Shaping a nanobody against an ArsR-type protein

The target is an ArsR-type helix-turn-helix domain protein from Micrococcales bacteria. The site is largely helical, bringing together the start of the chain, a short central stretch and a helix near the far end.

Target sequence: MLREAFESTRDLFVAFGDRHRQDIVLVLADGADLTVREVAERIGLSRPATSHHLRILREAGLLGERREGRRTYYHPTFGAAFDLLTGLLRAVEETQGRPE

Starting nanobody: EVQLLESGGGLVQAGDSLRLSCAASGRTSSILVMGWFRQAPGKEREFVAAIGWISGSAYYADSVKGRFTISRDNAKNTVYLQMNSLKPEDTAIYYCAAAPLFALRGIRNPDFYDYWGQGTQVTVSS

The two are predicted to dock like this:
Amino acid sequence: MLREAFESTRDLFVAFGDRHRQDIVLVLADGADLTVREVAERIGLSRPATSHHLRILREAGLLGERREGRRTYYHPTFGAAFDLLTGLLRAVEETQGRPE
Amino acid sequence: EVQLLESGGGLVQAGDSLRLSCAASGRTSSILVMGWFRQAPGKEREFVAAIGWISGSAYYADSVKGRFTISRDNAKNTVYLQMNSLKPEDTAIYYCAAAPLFALRGIRNPDFYDYWGQGTQVTVSS
């Protein structure tokens, strides 16, 4: 159980463990739908660097994307994170409260 | 241990709707995801839909997105699959599954799930 919980949460922790990715999540947390350019401007990074961070966040389940014409807009999604972290917390709790 | 019991299957015509139910019993407080899989004759089980038990976030196979809706009733420990605009291609045995962990990609893999129901037949005629 605990091994699987660590495996399931690894990408989430990698995504959150970077200051720039934390800043991106904060910028988007007010429900703003932003393009790569808009995110890059707000966090002070180049577009290629910002695009790289957005991909990591999306692949970890922390962002969704919506396409309108030639533009992609990003928004936060936290449901998967809640499910993942609950699983980890329960697995840790079960280890500490082991019967016997 | 968790026991799962599906119901609501049957024979319907193309374009009809059907609602499947899956009632969970036993050690249900451990469940973190429930899902539906289906198996047509001669094919492997394929992912249909799943719901994160804490968040209520729903996940769908592309082939059913927009037609099927997964939902849950916490008080009854029951998950539902509302199937609209049914097609002959939807004909299969539908299985309910549950797991005590969540994984963003893994929930689509039948090997991720620890508990399975016996299945309910859905047949869609033209």
């Amino acid at each position: 159980m605990l091994r699987e919980a660590f495996e399931s949460t690894r990408d989430l922790f990698v995504a959150f463990g970077d200051r720039h990715r934390q800043d991106i999540v904060l910028v988007l947390a007010d429900g703003a739908d932003l393009t790569v350019r808009e995110v890059a401007e707000r966090i002070g990074l180049s577009r290629p660097a910002t695009s790289h961070h957005l991909r990591i966040l999306r692949e970890a389940g922390l962002l969704g994307e919506r396409r309108e014409g030639r533009r992609t807009y990003y928004h936060p999604t936290f449901g998967a994170a809640f499910d993942l972290l609950t699983g980890l917390l329960r697995a840790v709790e079960e280890t500490q409260g082991r019967p016997e | 241990e968790v026991q799962l019991l599906e119901s609501g299957g049957g024979l319907v015509q193309a374009g009809d709707s059907l609602r499947l139910s899956c009632a969970a019993s036993g050690r249900t407080s451990s469940i973190l995801v429930m899902g539906w899989f289906r198996q047509a004759p001669g094919k492997e089980r394929e992912f249909v839909a799943a719901i994160g038990w804490i968040s209520g976030s729903a996940y769908y196979a592309d082939s059913v997105k927009g037609r099927f809706t997964i939902s849950r009733d916490n008080a009854k420990n029951t998950v539902y699959l509302q199937m609209n605009s049914l097609k002959p291609e939807d004909t299969a045995i539908y299985y309910c599954a549950a797991a005590p962990l969540f994984a963003l990609r893994g929930i689509r893999n039948p090997d991720f799930y620890d508990y399975w129901g016996q299945g309910t037949q859905v047949t869609v005629s033209s």

All structures and outcomes here are computed, with a model judging each interface in place of a measurement. Numbering is sequential along each chain, not by an antibody scheme. Mutated residues belong to the nanobody, and the partners they touch belong to the target. Each variant is built on and compared with the best design so far, called the reference.

The first variant puts arginine in place of Ser30, which grazes the target's Arg90, and tyrosine in place of Leu32, which rests against Thr86 and Arg90. Predicted binding is greatly reduced, and no reliable pose emerges. A new positive charge beside Arg90 could be unfavorable, though the tyrosine may also contribute.

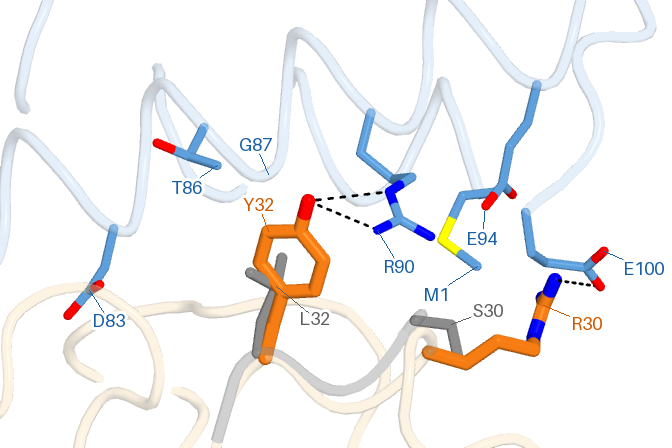
Arg30 and Tyr32 near the target's Thr86 and Arg90, with old side chains gray, new ones orange and target residues blue. Only one of the repeated predictions is pictured each time, with dashes for its possible hydrogen bonds; the text goes by what most predictions agree on, which may be fewer bonds.

Next comes leucine in place of Ile54, which touches Thr86 and hydrogen-bonds through its backbone to Asp83, with arginine in place of Tyr59, which brushes Ala80. The modelled interface deteriorates. Arg59 remains peripheral, while Leu54 lies against Phe82 and Thr86 but lacks the bond to Asp83, a loss that may explain the result.

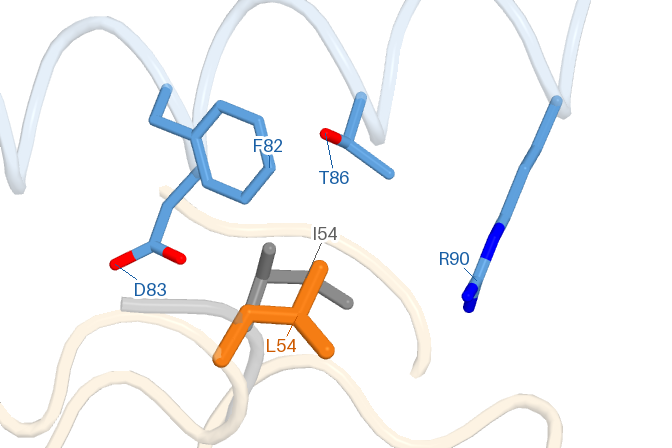
Leucine in place of Ile54, beside the target's Phe82, Asp83 and Thr86.

Tryptophan in place of Leu32 is a lone mutation at the CDR1 contact with Thr86 and Arg90. Predicted affinity increases, and this becomes the reference. Trp32 covers Thr86, Gly87 and Arg90 and hydrogen-bonds to Thr86 and the Asp83 backbone. Nearby, the nanobody's Ser29 loses a backbone bond to Arg90 and its Pro100 gains one. The indole probably suits this spot because glycine leaves room for a broad ring, while the ring NH can satisfy a polar neighbor.

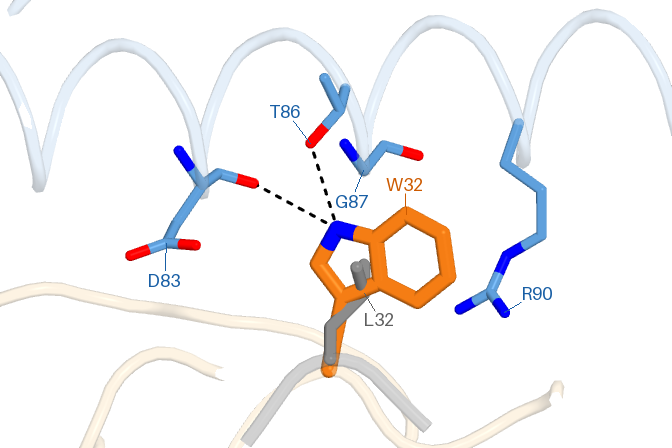
Tryptophan in place of Leu32, with the target's Asp83, Thr86, Gly87 and Arg90.

In CDR3, Phe102 nestles against Ala80, Asp83 and Leu84. With arginine in its place, the modelled interaction gets much weaker, and the nanobody cannot be placed with confidence. Despite the nearby aspartate, this patch seems to need a nonpolar surface more than an opposite charge.

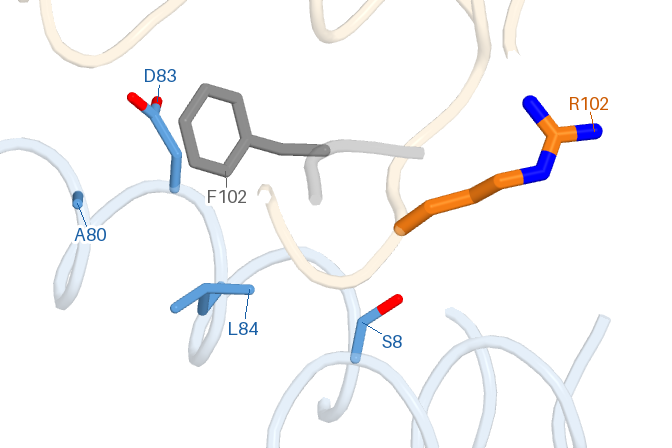
Arginine in place of Phe102, laid onto the earlier pose near the target's Ala80, Asp83 and Leu84.

Another variant has alanine in place of Ser30, whose backbone now bonds to Arg90, and threonine in place of Leu104, which touches Ala60. It underperforms badly in silico, leaving no dependable pose. Alanine keeps the backbone groups, so shrinking the hydrophobic side chain at 104 is the likelier cause, though the two are not separated.

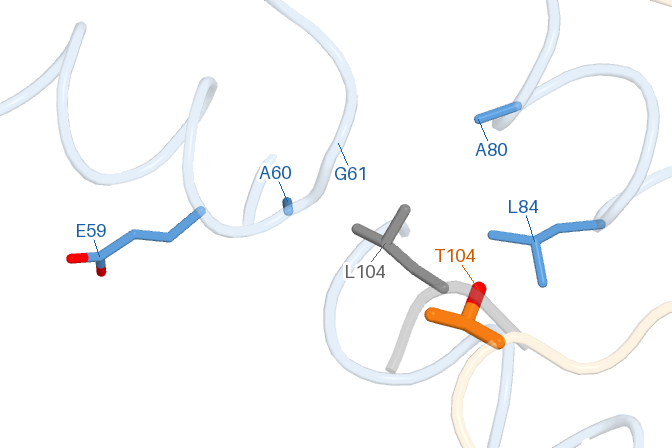
Threonine in place of Leu104, near the target's Glu59, Ala60 and Gly61.

Asparagine in place of Ala103, which skims Ser8 and Leu84, is paired with phenylalanine in place of Leu104, the Ala60 contact. The modelled interface improves, and both mutations are kept. Asn103 settles against Ser8, and Phe104 spreads across Glu59, Ala60, Gly61 and Ala80, although the nanobody's Arg105 loses its bond to the Glu59 backbone. Small target residues plausibly leave a shelf for the ring, but the credit belongs to the pair.

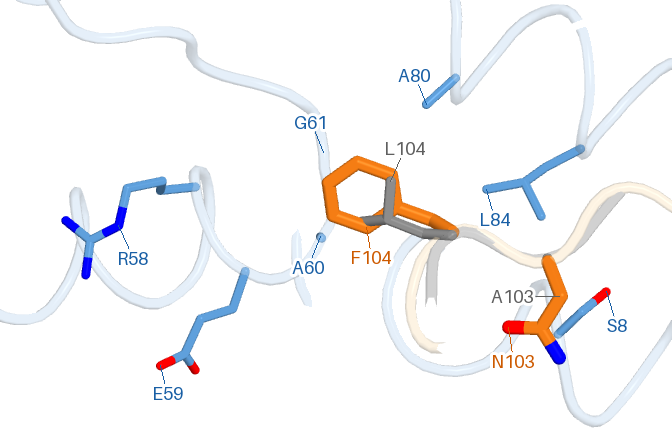
Phe104 and Asn103 with the target's Ser8, Glu59, Ala60, Gly61 and Ala80.

Aspartate in place of Asn109 alters a residue with no lasting target contact. Predicted binding is essentially unchanged, and the reference stands. Asp109 also stays clear of the target, which probably explains why its charge matters little.

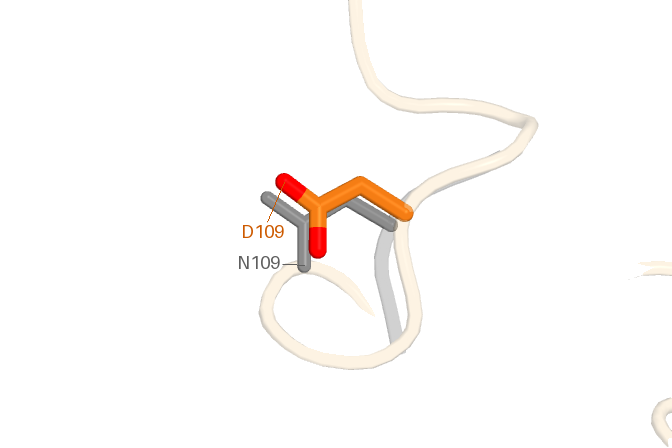
Aspartate in place of Asn109, with no target residue close enough to draw.

Tyrosine then goes in place of both Trp32, which spans Asp83, Thr86, Gly87 and Arg90, and Phe102, on the Ala80 and Leu84 patch. Predicted affinity decreases sharply, with no trustworthy pose. Aromatic character alone seems insufficient: tyrosine may miss the indole's hydrogen bonds at 32, or bury a hydroxyl at 102.

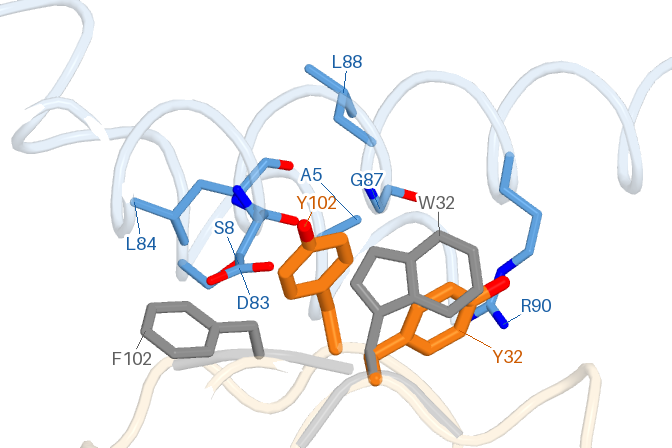
Tyr32 and Tyr102 laid onto the earlier pose, near the target's Asp83, Leu84, Gly87 and Arg90.

Pro100 touches Met1 and bonds through its backbone to Arg90, while Arg105 now forms a salt bridge with Asp11. With serine in place of Pro100 and tyrosine in place of Arg105, the modelled interface deteriorates severely, and the pose becomes uncertain. A looser loop, a lost charge pair or both could be responsible.

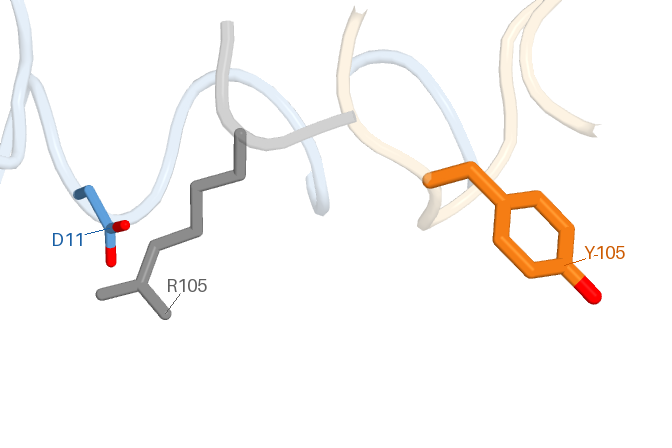
Tyrosine in place of Arg105, laid onto the earlier pose beside the target's Asp11.

The next variant has isoleucine in place of Leu101, which sits among Met1, Glu4, Ala5 and Gly87, and leucine in place of Phe102, against Ala80, Asp83 and Leu84. Predicted binding is strongly reduced, and the model finds no convincing arrangement. Both replacements are hydrophobic, which suggests that shape matters at one or both positions.

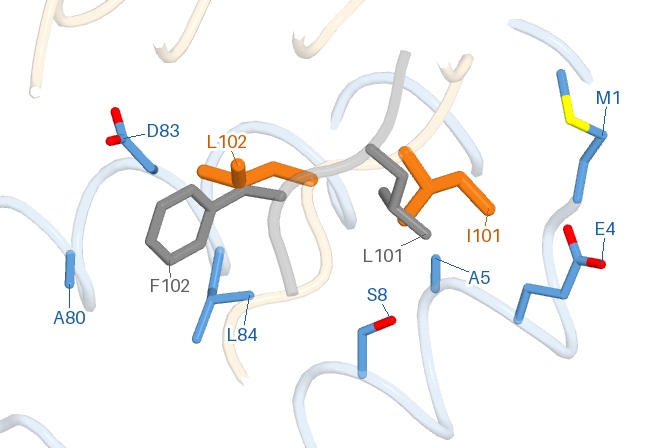
Ile101 and Leu102 with the target's Met1, Glu4, Ala5, Ala80 and Leu84.

Glutamine in place of Ile54, now touching Phe82 and backbone-bonded to Asp83, comes with arginine in place of Gly106, which has no stable partner. This variant outperforms the reference in silico and replaces it. Gln54 keeps the same contacts, and Arg106 finds none that last. Elsewhere, Asn103 gains a hydrogen bond to Ser8 and Arg105 a salt bridge to Glu59, while Ser55 loses a bond to the Gly79 backbone. The benefit may be indirect, perhaps a better-seated CDR3, and cannot be assigned to either mutation.

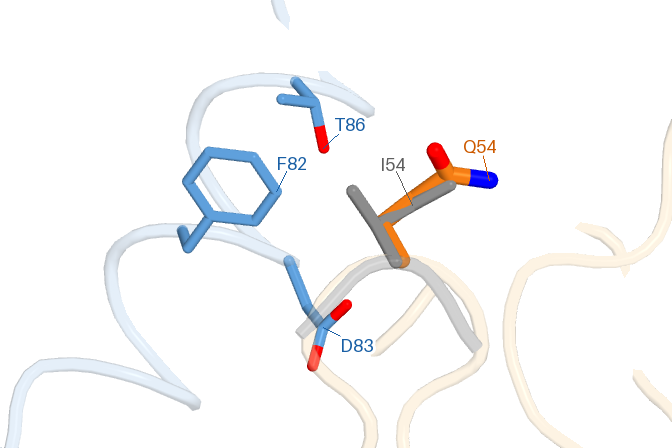
Glutamine in place of Ile54, beside the target's Phe82, Asp83 and Thr86.

Ser55 touches Gly79 and Phe82 and bonds to Asp83 through both backbone and side chain, while Asn103 bonds to Ser8. Tyrosine in place of Ser55 and phenylalanine in place of Asn103 make the modelled interaction far weaker. Tyr55 stays against the same patch and Phe103 reaches Glu7 and Ser8, but both original side-chain bonds vanish, as do those of Trp32. The bulky rings may push the nanobody out of register.

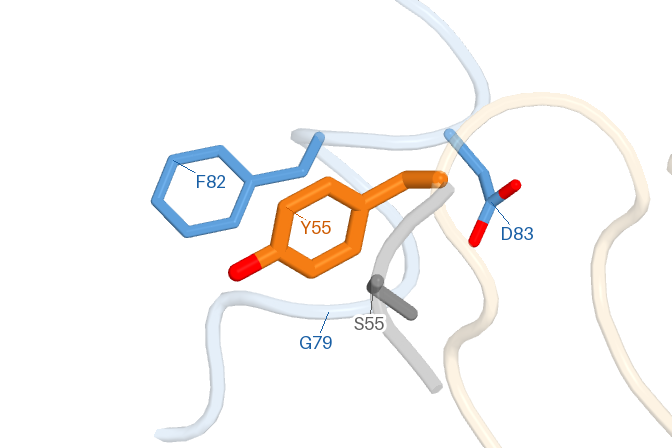
Tyrosine in place of Ser55, with the target's Gly79, Phe82 and Asp83.

Proline in place of Ser29, a glancing contact with Arg90, is combined with threonine in place of Phe102, on its Ala80, Asp83 and Leu84 patch. The variant underperforms by a wide margin in silico, without a credible pose. Threonine probably fills too little of the ring's space, and proline might also distort CDR1.

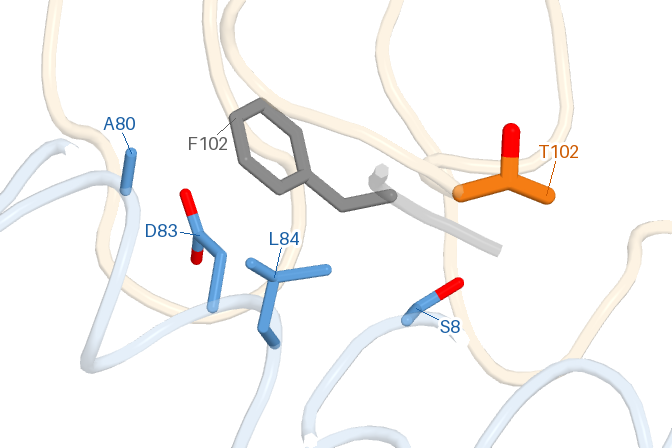
Threonine in place of Phe102, near the target's Ala80, Asp83 and Leu84.

Glycine in place of Ser29, at the edge of Arg90, accompanies serine in place of Gly52, which just reaches Asp83. Predicted affinity decreases steeply. Gly29 has no lasting contact. Ser52 does bond to Asp83, but the bonds from Trp32 to Asp83 and Thr86 and from Gln54 to Asp83 disappear, so the added side chain may disturb an already well-arranged network.

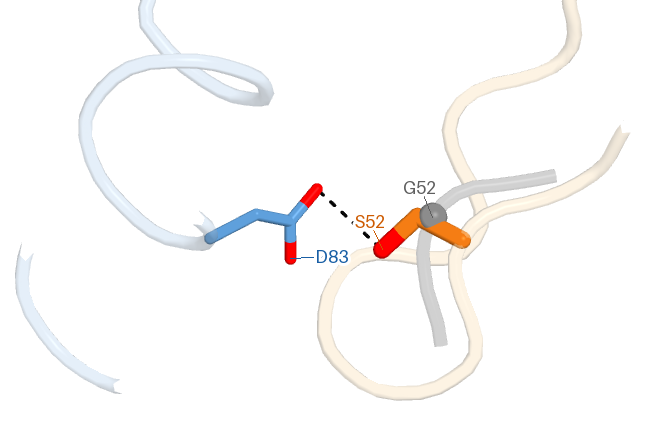
Serine in place of Gly52, beside the target's Asp83.

Methionine in place of Ser55, the Asp83 partner, is tried with tyrosine in place of Arg105, which bridges Asp11 and Glu59. The modelled interface deteriorates greatly, and no pose is well supported. Methionine lacks the hydroxyl and tyrosine the charge, so the likely cost is lost pairing with the target's acidic residues.

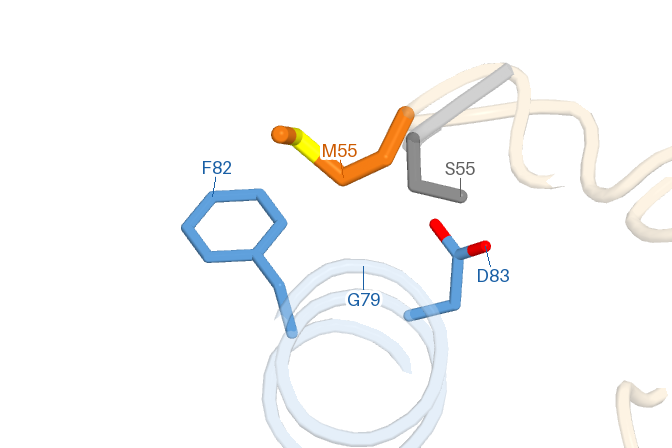
Methionine in place of Ser55, with the target's Gly79, Phe82 and Asp83.

Asparagine in place of Ser57, which brushes Gly79, comes with valine in place of Leu101, amid Met1, Glu4, Ala5 and Gly87. Predicted binding is much reduced, and the placement is unreliable. Valine, like isoleucine, branches close to the backbone and may fit poorly here, though neither was tried alone.

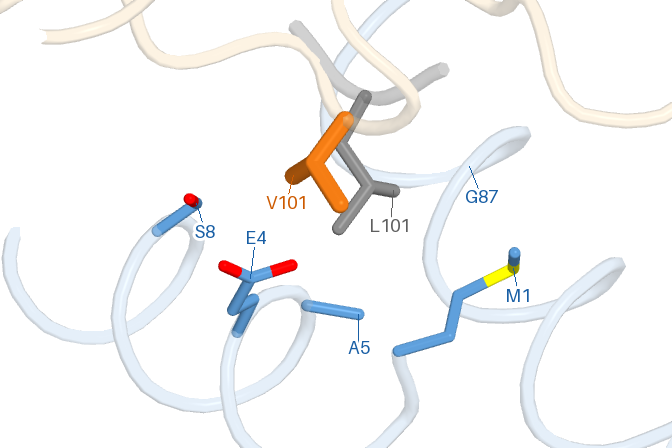
Valine in place of Leu101, near the target's Met1, Glu4, Ala5 and Gly87.

The best design overall carries Trp32, Gln54, Asn103, Phe104 and Arg106. It far outperforms the starting nanobody in silico, with a confidently predicted interface.

Final nanobody: EVQLLESGGGLVQAGDSLRLSCAASGRTSSIWVMGWFRQAPGKEREFVAAIGWQSGSAYYADSVKGRFTISRDNAKNTVYLQMNSLKPEDTAIYYCAAAPLFNFRRIRNPDFYDYWGQGTQVTVSS

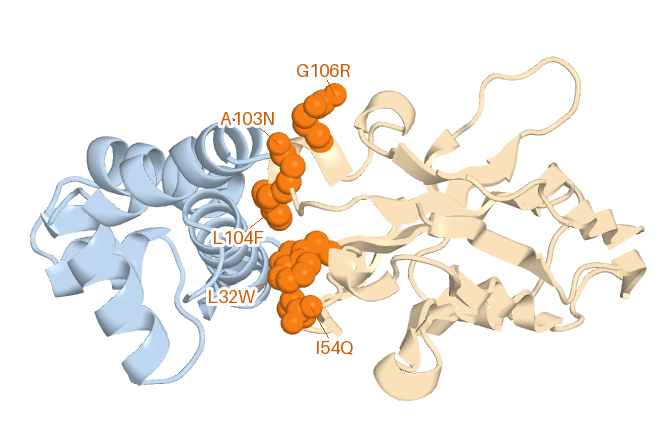
The final complex, with the target pale blue, the nanobody pale orange and mutated side chains as orange spheres.

The predictions favor a hydrophobic core of fitted shapes: tryptophan at 32 over the target's Thr86, Gly87 and Arg90, leucine at 101 against Met1 and Ala5, and phenylalanines at 102 on Ala80 and Leu84 and at 104 over Ala60 and Gly61. Around it, they favor Ser55 and the backbone of residue 54 bonding to Asp83, asparagine at 103 for Ser8, and arginine at 105 for Asp11 and Glu59, with Gly52 and Pro100 retained. They disfavor replacing Phe102, shortening or reshaping Leu101, crowding Asp83, and trading polar partners for bulk. Most of this evidence comes from paired mutations, and the clearest individual preferences are for Trp32 and against arginine at 102.